# Reading the interface of a minibinder for an HD domain protein

The target is an HD domain-containing protein from Actinomycetes.

Target sequence: MTAPIITTRADVARSLADALLGEGTDRWRHSAGVAARASDLALRLGLDHDLLVSAAWLHDIGYAAPLVDTGFHPIDGARHLTSEGWPARVAGLVAYHSGARFVAEIRGLSAELAEFPDEQTVVSDALTYADQTVGPRGQQVDPEARYTEMLHRHGPCSFNARVDPVRRPHLRAIAARIDHLLAQ

Starting binder sequence: SEALRRVLRRYREFLEEANEFMREVFHDDQDNYDDERIARMSEEEWATNRRFRREYREIMRELRRVLEAM

Co-folded model of the target and the binder:
């Protein structure tokens, strides 16, 4: 009756996120919402469900206290996954999610980010799309409104504000690619 | 098994301590921190965080060892 963890990689990813983020916290709720969105995208677009949903559950684990290393959660999460023997592809999807490359560059973390593969595929686009369409408590949101709220919360001197001129077009291009695929 | 239960108990207790540290650093009540705020930790706070990272790795090694022995 109960051996779900050995049946899918996504179930293992969910369990790790539960343990690291704490079930019911805002970060956990966000990750669960992104995972649900990722599942829908994988089914609709014919993508690897276990891969995409696993990356979605794990994309924010770098915020967990014991994982904080560089202080940049995409890298910190990816480093943990690598150290625990997760596939490089999962670590890479986590490392590069949502335009992480632009923030890493201004923070002087480009070398650290380069430890991970940057696949630049429909799967990586789908993860970013899912992340940008899910709010802090796991609710579906308009990605433009979410991004604008994020910039307001962090302020004009933040890393996110400083990369906005290049990161925003990048995220819009991803959204346009995914929207096009979903319309077919 | 008893060994597995002991490791899992240590893990839970560790996470409670680590999470409390982060709440003290950010004065947050729901683990709602971000990269900007983490980047502002003091040298002492970073040293404490490095200790938590080492302990986490120890706990995970012990968990793997216990599971392999089963």
């Amino acid at each position: 009756m109960t051996a779900p963890i050995i049946t899918t990689r996504a179930d293992v990813a969910r369990s790790l996120a539960d343990a690291l983020l704490g079930e019911g916290t805002d970060r956990w709720r966000h990750s669960a919402g992104v995972a649900a969105r990722a599942s829908d995208l994988a089914l609709r677009l014919g993508l690897d469900h276990d891969l995409l949903v696993s990356a979605a559950w794990l994309h924010d684990i770098g915020y967990a206290a014991p994982l904080v290393d560089t202080g940049f959660h995409p890298i910190d999460g990816a480093r943990h996954l690598t150290s625990e023997g997760w596939p490089a592809r999962v670590a890479g999807l986590v490392a590069y999610h949502s335009g992480a490359r632009f923030v890493a560059e201004i923070r002087g973390l480009s070398a650290e980010l380069a430890e991970f593969p940057d696949e630049q595929t429909v799967v990586s686009d789908a993860l970013t799309y899912a992340d940008q369409t899910v709010g802090p408590r796991g609710q579906q949101v308009d990605p433009e409104a979410r991004y604008t709220e994020m910039l307001h919360r962090h302020g004009p001197c933040s890393f996110n504000a400083r990369v906005d001129p290049v990161r925003r077009p990048h995220l819009r291009a991803i959204a346009a690619r995914i929207d096009h695929l979903l319309a077919q | 098994s008893e060994a597995l239960r002991r490791v899992l108990r240590r893990y839970r207790e560790f996470l409670e301590e680590a999470n409390e540290f982060m709440r003290e650093v950010f004065h947050d009540d729901q683990d709602n921190y971000d990269d900007e705020r983490i980047a502002r930790m003091s040298e002492e706070e970073w040293a404490t965080n490095r200790r938590f990272r080492r302990e986490y790795r120890e706990i995970m090694r012990e968990l793997r060892r216990v599971l392999e022995a089963m």

All structures and binding effects here are computed rather than measured, so they may be mistaken.

## Helix 2 and its neighbours

Q: Binder loop residue D34 hydrogen-bonds to target H154. Binder D35, in helix 2, nestles against target Y63, F72 and H73, hydrogen-bonding to the side chain and backbone of H73. How do D34K and D35Y together affect the thermodynamic favourability of binding?

A: It is predicted to fall sharply, and the starting design remains the parent, the best design so far. No reliable bound arrangement emerges. Reversing one charge and replacing another with a bulky ring probably disrupts this polar patch.

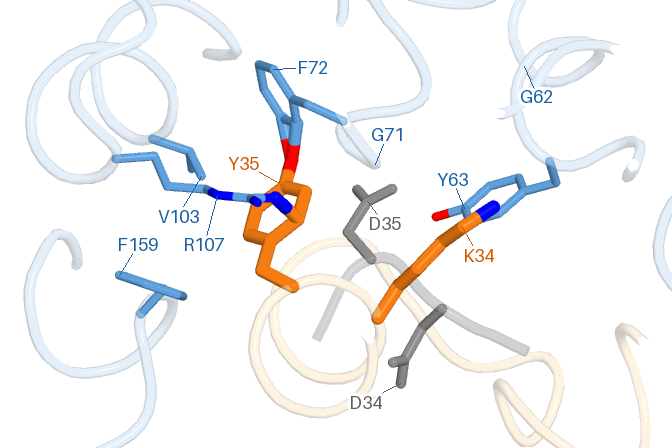
D34K and D35Y near target Y63, F72 and R107, with old side chains gray, new ones orange and target residues blue. Throughout, dashed lines are the polar contacts of just the one model drawn; a bond that most other predictions lack is treated as absent in the text.

Q: Binder E36, in helix 2, rests on target S158 and F159 and hydrogen-bonds to the F159 backbone. Binder N49, in helix 3, bonds to the backbone of target V68. Where does the variant with E36D and N49L land relative to the parent?

A: Above it in predicted binding, so it becomes the parent. D36 keeps the same contacts, L49 lies against target A65 and V68, and binder A39 meets F159, although binder Y56 loses a hydrogen bond to target H80. Leucine plausibly suits its nonpolar neighbours, but neither mutation is tested alone.

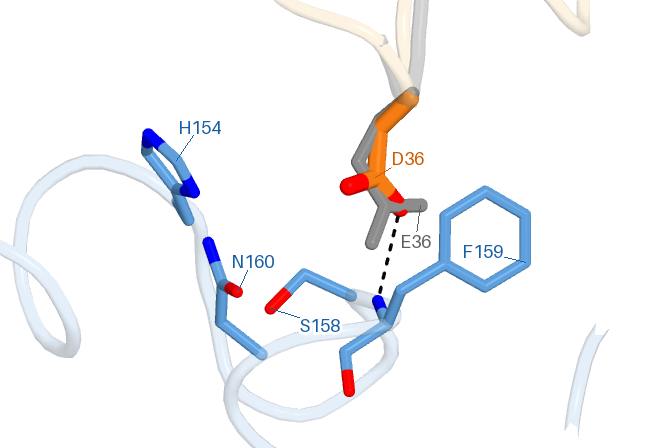
E36D beside target H154, S158 and F159.

Q: Binder D36 now supplies the hydrogen bond to the backbone of target F159. Would D36I likely compromise the binder's hold?

A: Yes, the predicted hold weakens, and the parent stays. I36 finds no lasting partner, the binder shifts, and its D35 loses the bond to the target H73 backbone. Isoleucine's side chain cannot accept a hydrogen bond, which may explain the slip.

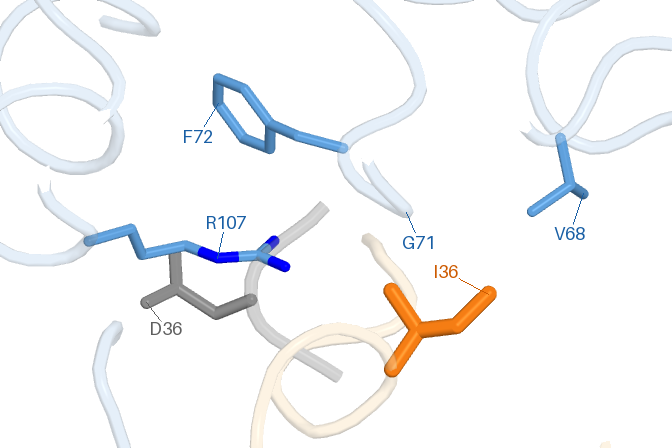
D36I near target V68, G71 and F72, with the old binder overlaid on the new pose.

## The flanking helices

Q: Binder N19, in helix 1, has no consistent contact with the target. Does N19R reduce how well the binder holds on?

A: No, the modelled hold becomes much firmer, and this variant is the new parent. R19 hydrogen-bonds to the backbone of target A19 and lies against target G22. Binder L15 and A18 also gain contacts with target A19 and P66, respectively. Arginine's reach probably helps seat this helix.

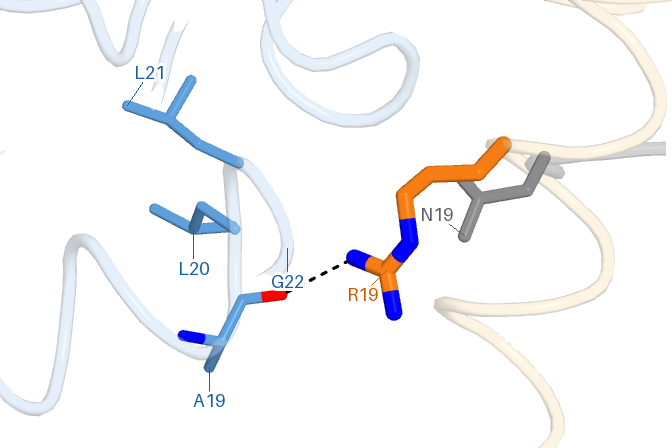
N19R beside target A19, L20, L21 and G22.

Q: Binder A18 sits against target P66, while binder R53, in helix 3, forms a salt bridge with target D69. Does pairing A18E with R53D improve binding, or is it a liability?

A: It is a severe predicted liability and is dropped. The binder has no dependable placement on the target. Aspartate may repel D69, and glutamate may crowd a charge against proline; either could be responsible.

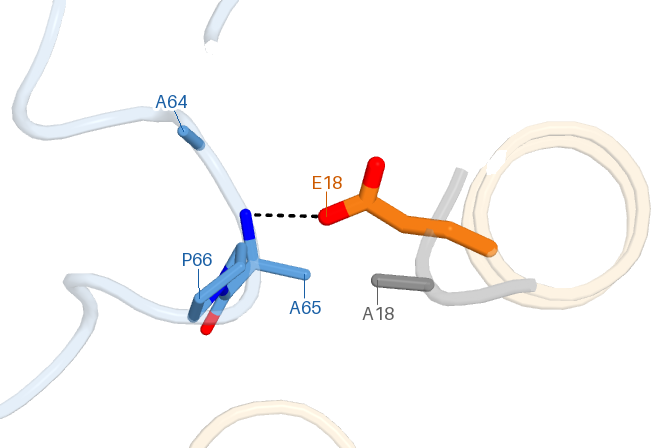
A18E beside target A64, A65 and P66.

## The loop and helix 3

Q: Binder loop residue N32 only grazes target D26 and R27. How does N32Y affect the favourability of binding?

A: It is essentially unaffected in the prediction, so N32 stays. Y32 contacts target D26, R27, H30 and P136 and hydrogen-bonds to R27, while binder D31 leaves target T25. The contacts do not explain why the larger footprint brings no benefit.

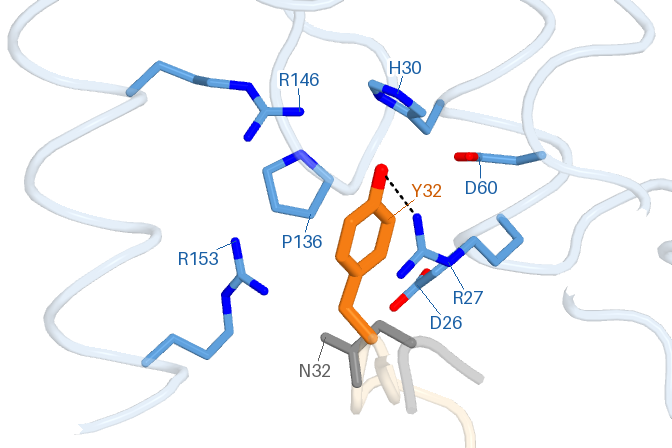
N32Y among target D26, R27, H30 and P136.

Q: Binder M60, in helix 3, just brushes target E84. Where does the M60G variant land relative to the parent?

A: About on par in computed binding, and the parent is retained. G60 has no stable contact, and binder D34 loses its hydrogen bond to target H154 as small contacts form elsewhere. The methionine apparently contributes little.

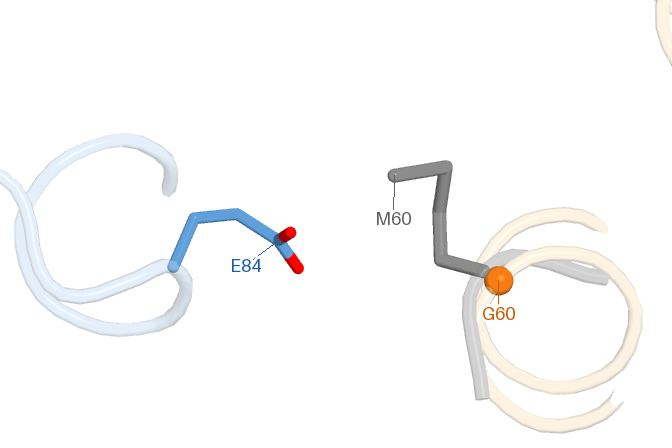
M60G opposite target E84.

Q: Binder A18 touches target P66, and binder Y56, in helix 3, spreads across target L20, P66, L67 and H80. Would A18V with Y56V likely compromise the hold?

A: Yes, the predicted loss is large, and neither is kept. Both valines touch only P66, and binder R19 loses its contacts with target A19 and G22. Removing the aromatic ring probably leaves a nonpolar patch uncovered, though the branched V18 could also displace helix 1.

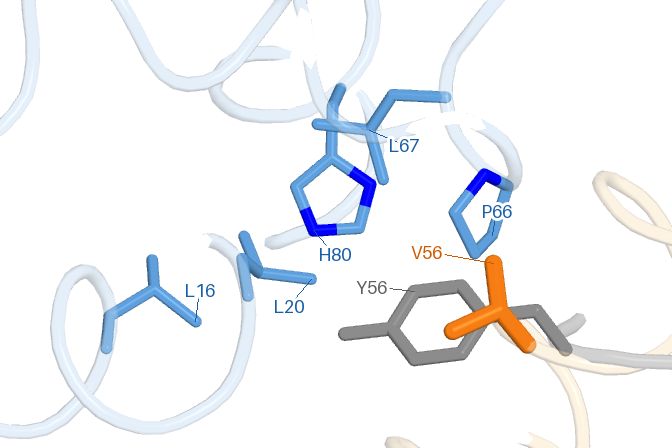
Y56V among target L20, P66, L67 and H80.

## The start of helix 2

Q: Binder A18 meets target P66, and binder D36 engages target S158 and F159. Do A18G and D36E together loosen the binder's grip?

A: No, the expected grip is about the same, and the parent stays. G18 skims target A65, binder F52 picks up P66, and E36 preserves the bond to the F159 backbone. Either acid seems adequate at 36, which hints, without proving it, that N49L drives the earlier gain.

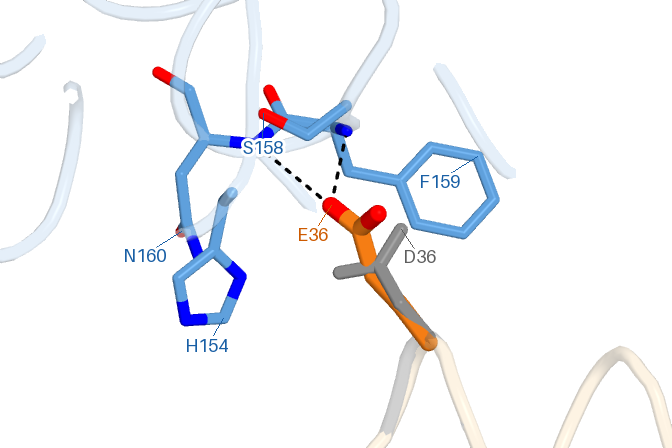
D36E beside target S158, F159 and N160.

Q: Binder D35 fits against target Y63 and F72 while hydrogen-bonding to target H73. Does D35S improve binding, or is it a liability?

A: It is a major liability in the model, so D35 stays. Serine gives up those contacts and touches target F159 instead, and binder Y33 loses its bonds to target R27 and Y63. Shorter and uncharged, serine probably cannot replace a carboxylate that also helps position the loop.

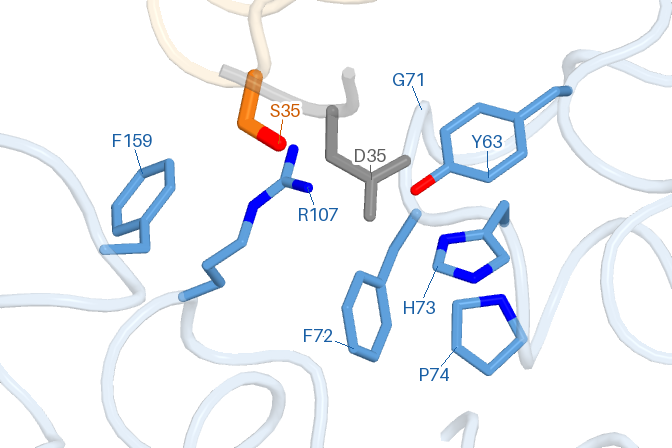
D35S near target Y63, F72, H73 and F159.

## The edges of the interface

Q: Binder R37, in helix 2, has no regular partner, and binder M60 lightly touches target E84. How do R37D and M60L affect the favourability of binding?

A: It is predicted to go up, and both mutations enter the parent. D37 only grazes target R153 and H154, as L60 does target H80 and E84. However, R153 now forms a salt bridge with binder D34 and a hydrogen bond with the binder N32 backbone. Removing a nearby positive charge may let R153 approach, though leucine could contribute too.

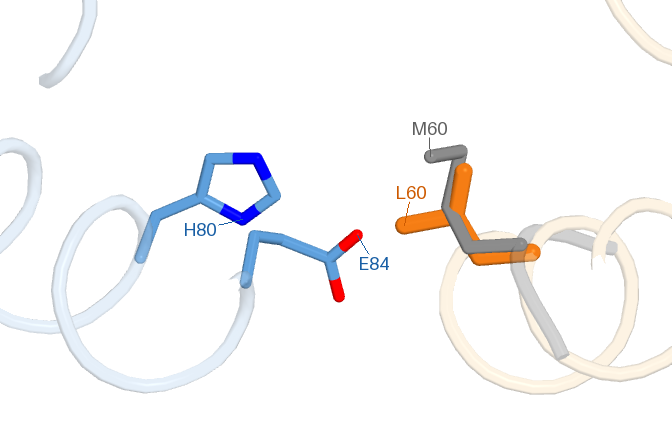
M60L beside target H80 and E84.

Q: Binder L15, in helix 1, rests on target A19, while binder L60 skirts target H80 and E84. Where does the variant with L15Y and L60R land relative to the parent?

A: Below it in predicted binding, so it is set aside. Y15 bonds to the backbone of target L21 and G22, and R60 forms a salt bridge with E84. Yet binder A18 and R19 lose their contacts, suggesting that the new bonds come at the cost of how helix 1 sits.

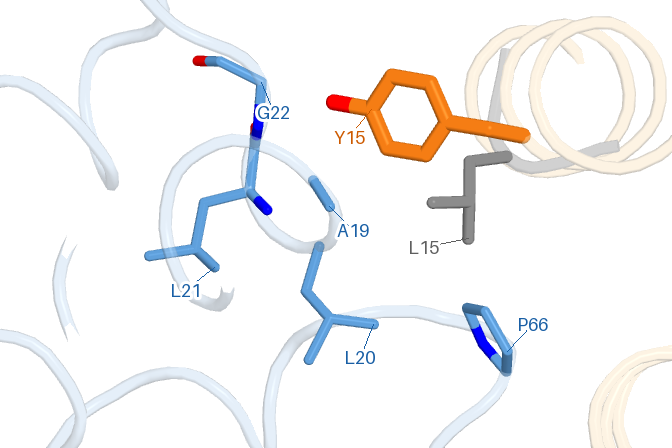
L15Y near target A19, L21 and G22.

Q: Binder R40, in helix 2, hydrogen-bonds to target H154. Would R40L likely compromise the hold?

A: Unlikely; the computed hold stays about the same, and the parent keeps R40. Leucine makes no persistent contact. The lost bond may be dispensable because binder D34 and D36 also engage H154.

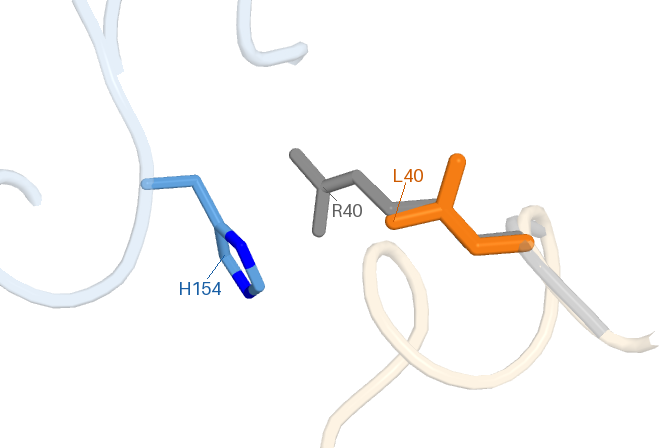
R40L beside target H154.

## Where the loop meets helix 2

Q: Binder D37 sits at the fringe of target R153 and H154. Does D37N reduce how well the binder holds on?

A: No, the predicted hold is about unchanged, and the parent stands. N37 has no settled contact, and the loop rearranges, losing the bond from binder N32 to R153. A negative charge at 37 therefore seems unnecessary.

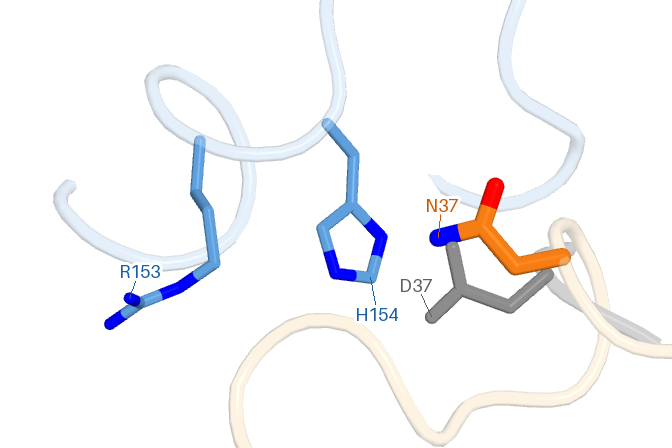
D37N near target R153 and H154.

Q: Binder loop residue Q30 pairs backbone to backbone with target D26. Binder D36 contacts target H154, S158 and F159, bonding to the F159 backbone. Does Q30N with D36F improve binding, or is it a liability?

A: It is a large predicted liability, and neither is kept. The binder shifts, with F36 moving to target V68 and G71, while N30 bonds to the D26 side chain and touches target P136. As with D36I, losing the acid may unseat helix 2, although Q30N could share the blame.

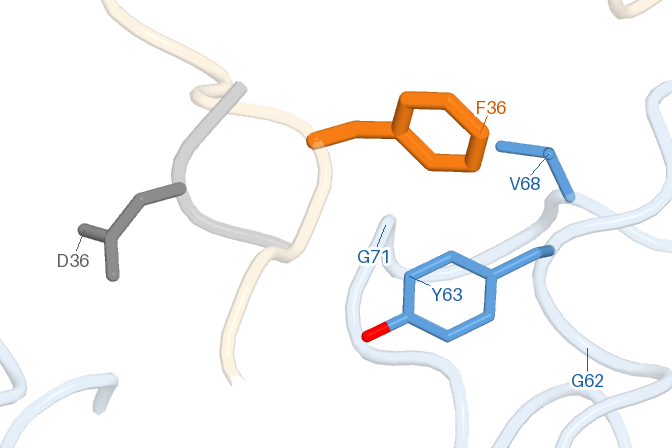
D36F near target Y63, V68 and G71, with the old binder overlaid on the new pose.

## The whole interface

The best design overall carries N19R, E36D, R37D, N49L and M60L. It is predicted to bind far better than the start, with a confidently modelled interface.

Final binder sequence: SEALRRVLRRYREFLEEAREFMREVFHDDQDNYDDDDIARMSEEEWATLRRFRREYREILRELRRVLEAM

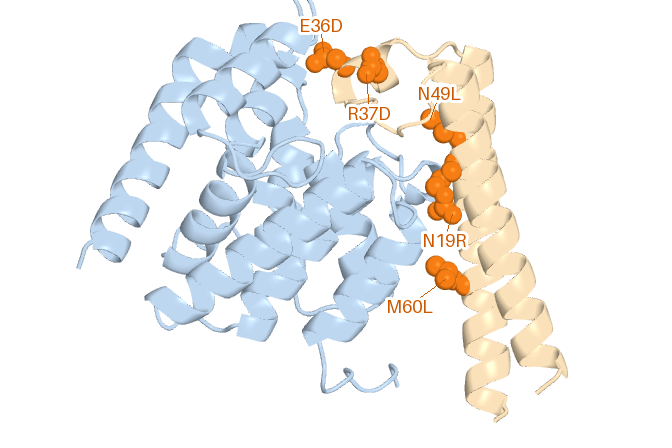
The final complex, with the target pale blue, the binder pale orange and side chains that differ from the start as orange spheres.

The predictions favour a binder with aspartate at 35 to hydrogen-bond to target H73, either acid at 36 for the target F159 backbone, and arginine at 19 to reach the target A19 backbone. Paired mutations give less direct support for a small residue at 18 against target P66, leucine at 49 on target A65 and V68, a positive charge at 53 opposite target D69, and a large aromatic at 56 across target L20, P66, L67 and H80.

Binder positions 32, 37, 40 and 60 appear more tolerant, although the variants with arginine at 37 or 60 compare less well in paired changes. The predictions argue against hydrophobic residues at 36, replacing the aspartate at 35, and adding contacts that cost R19 its place on the target.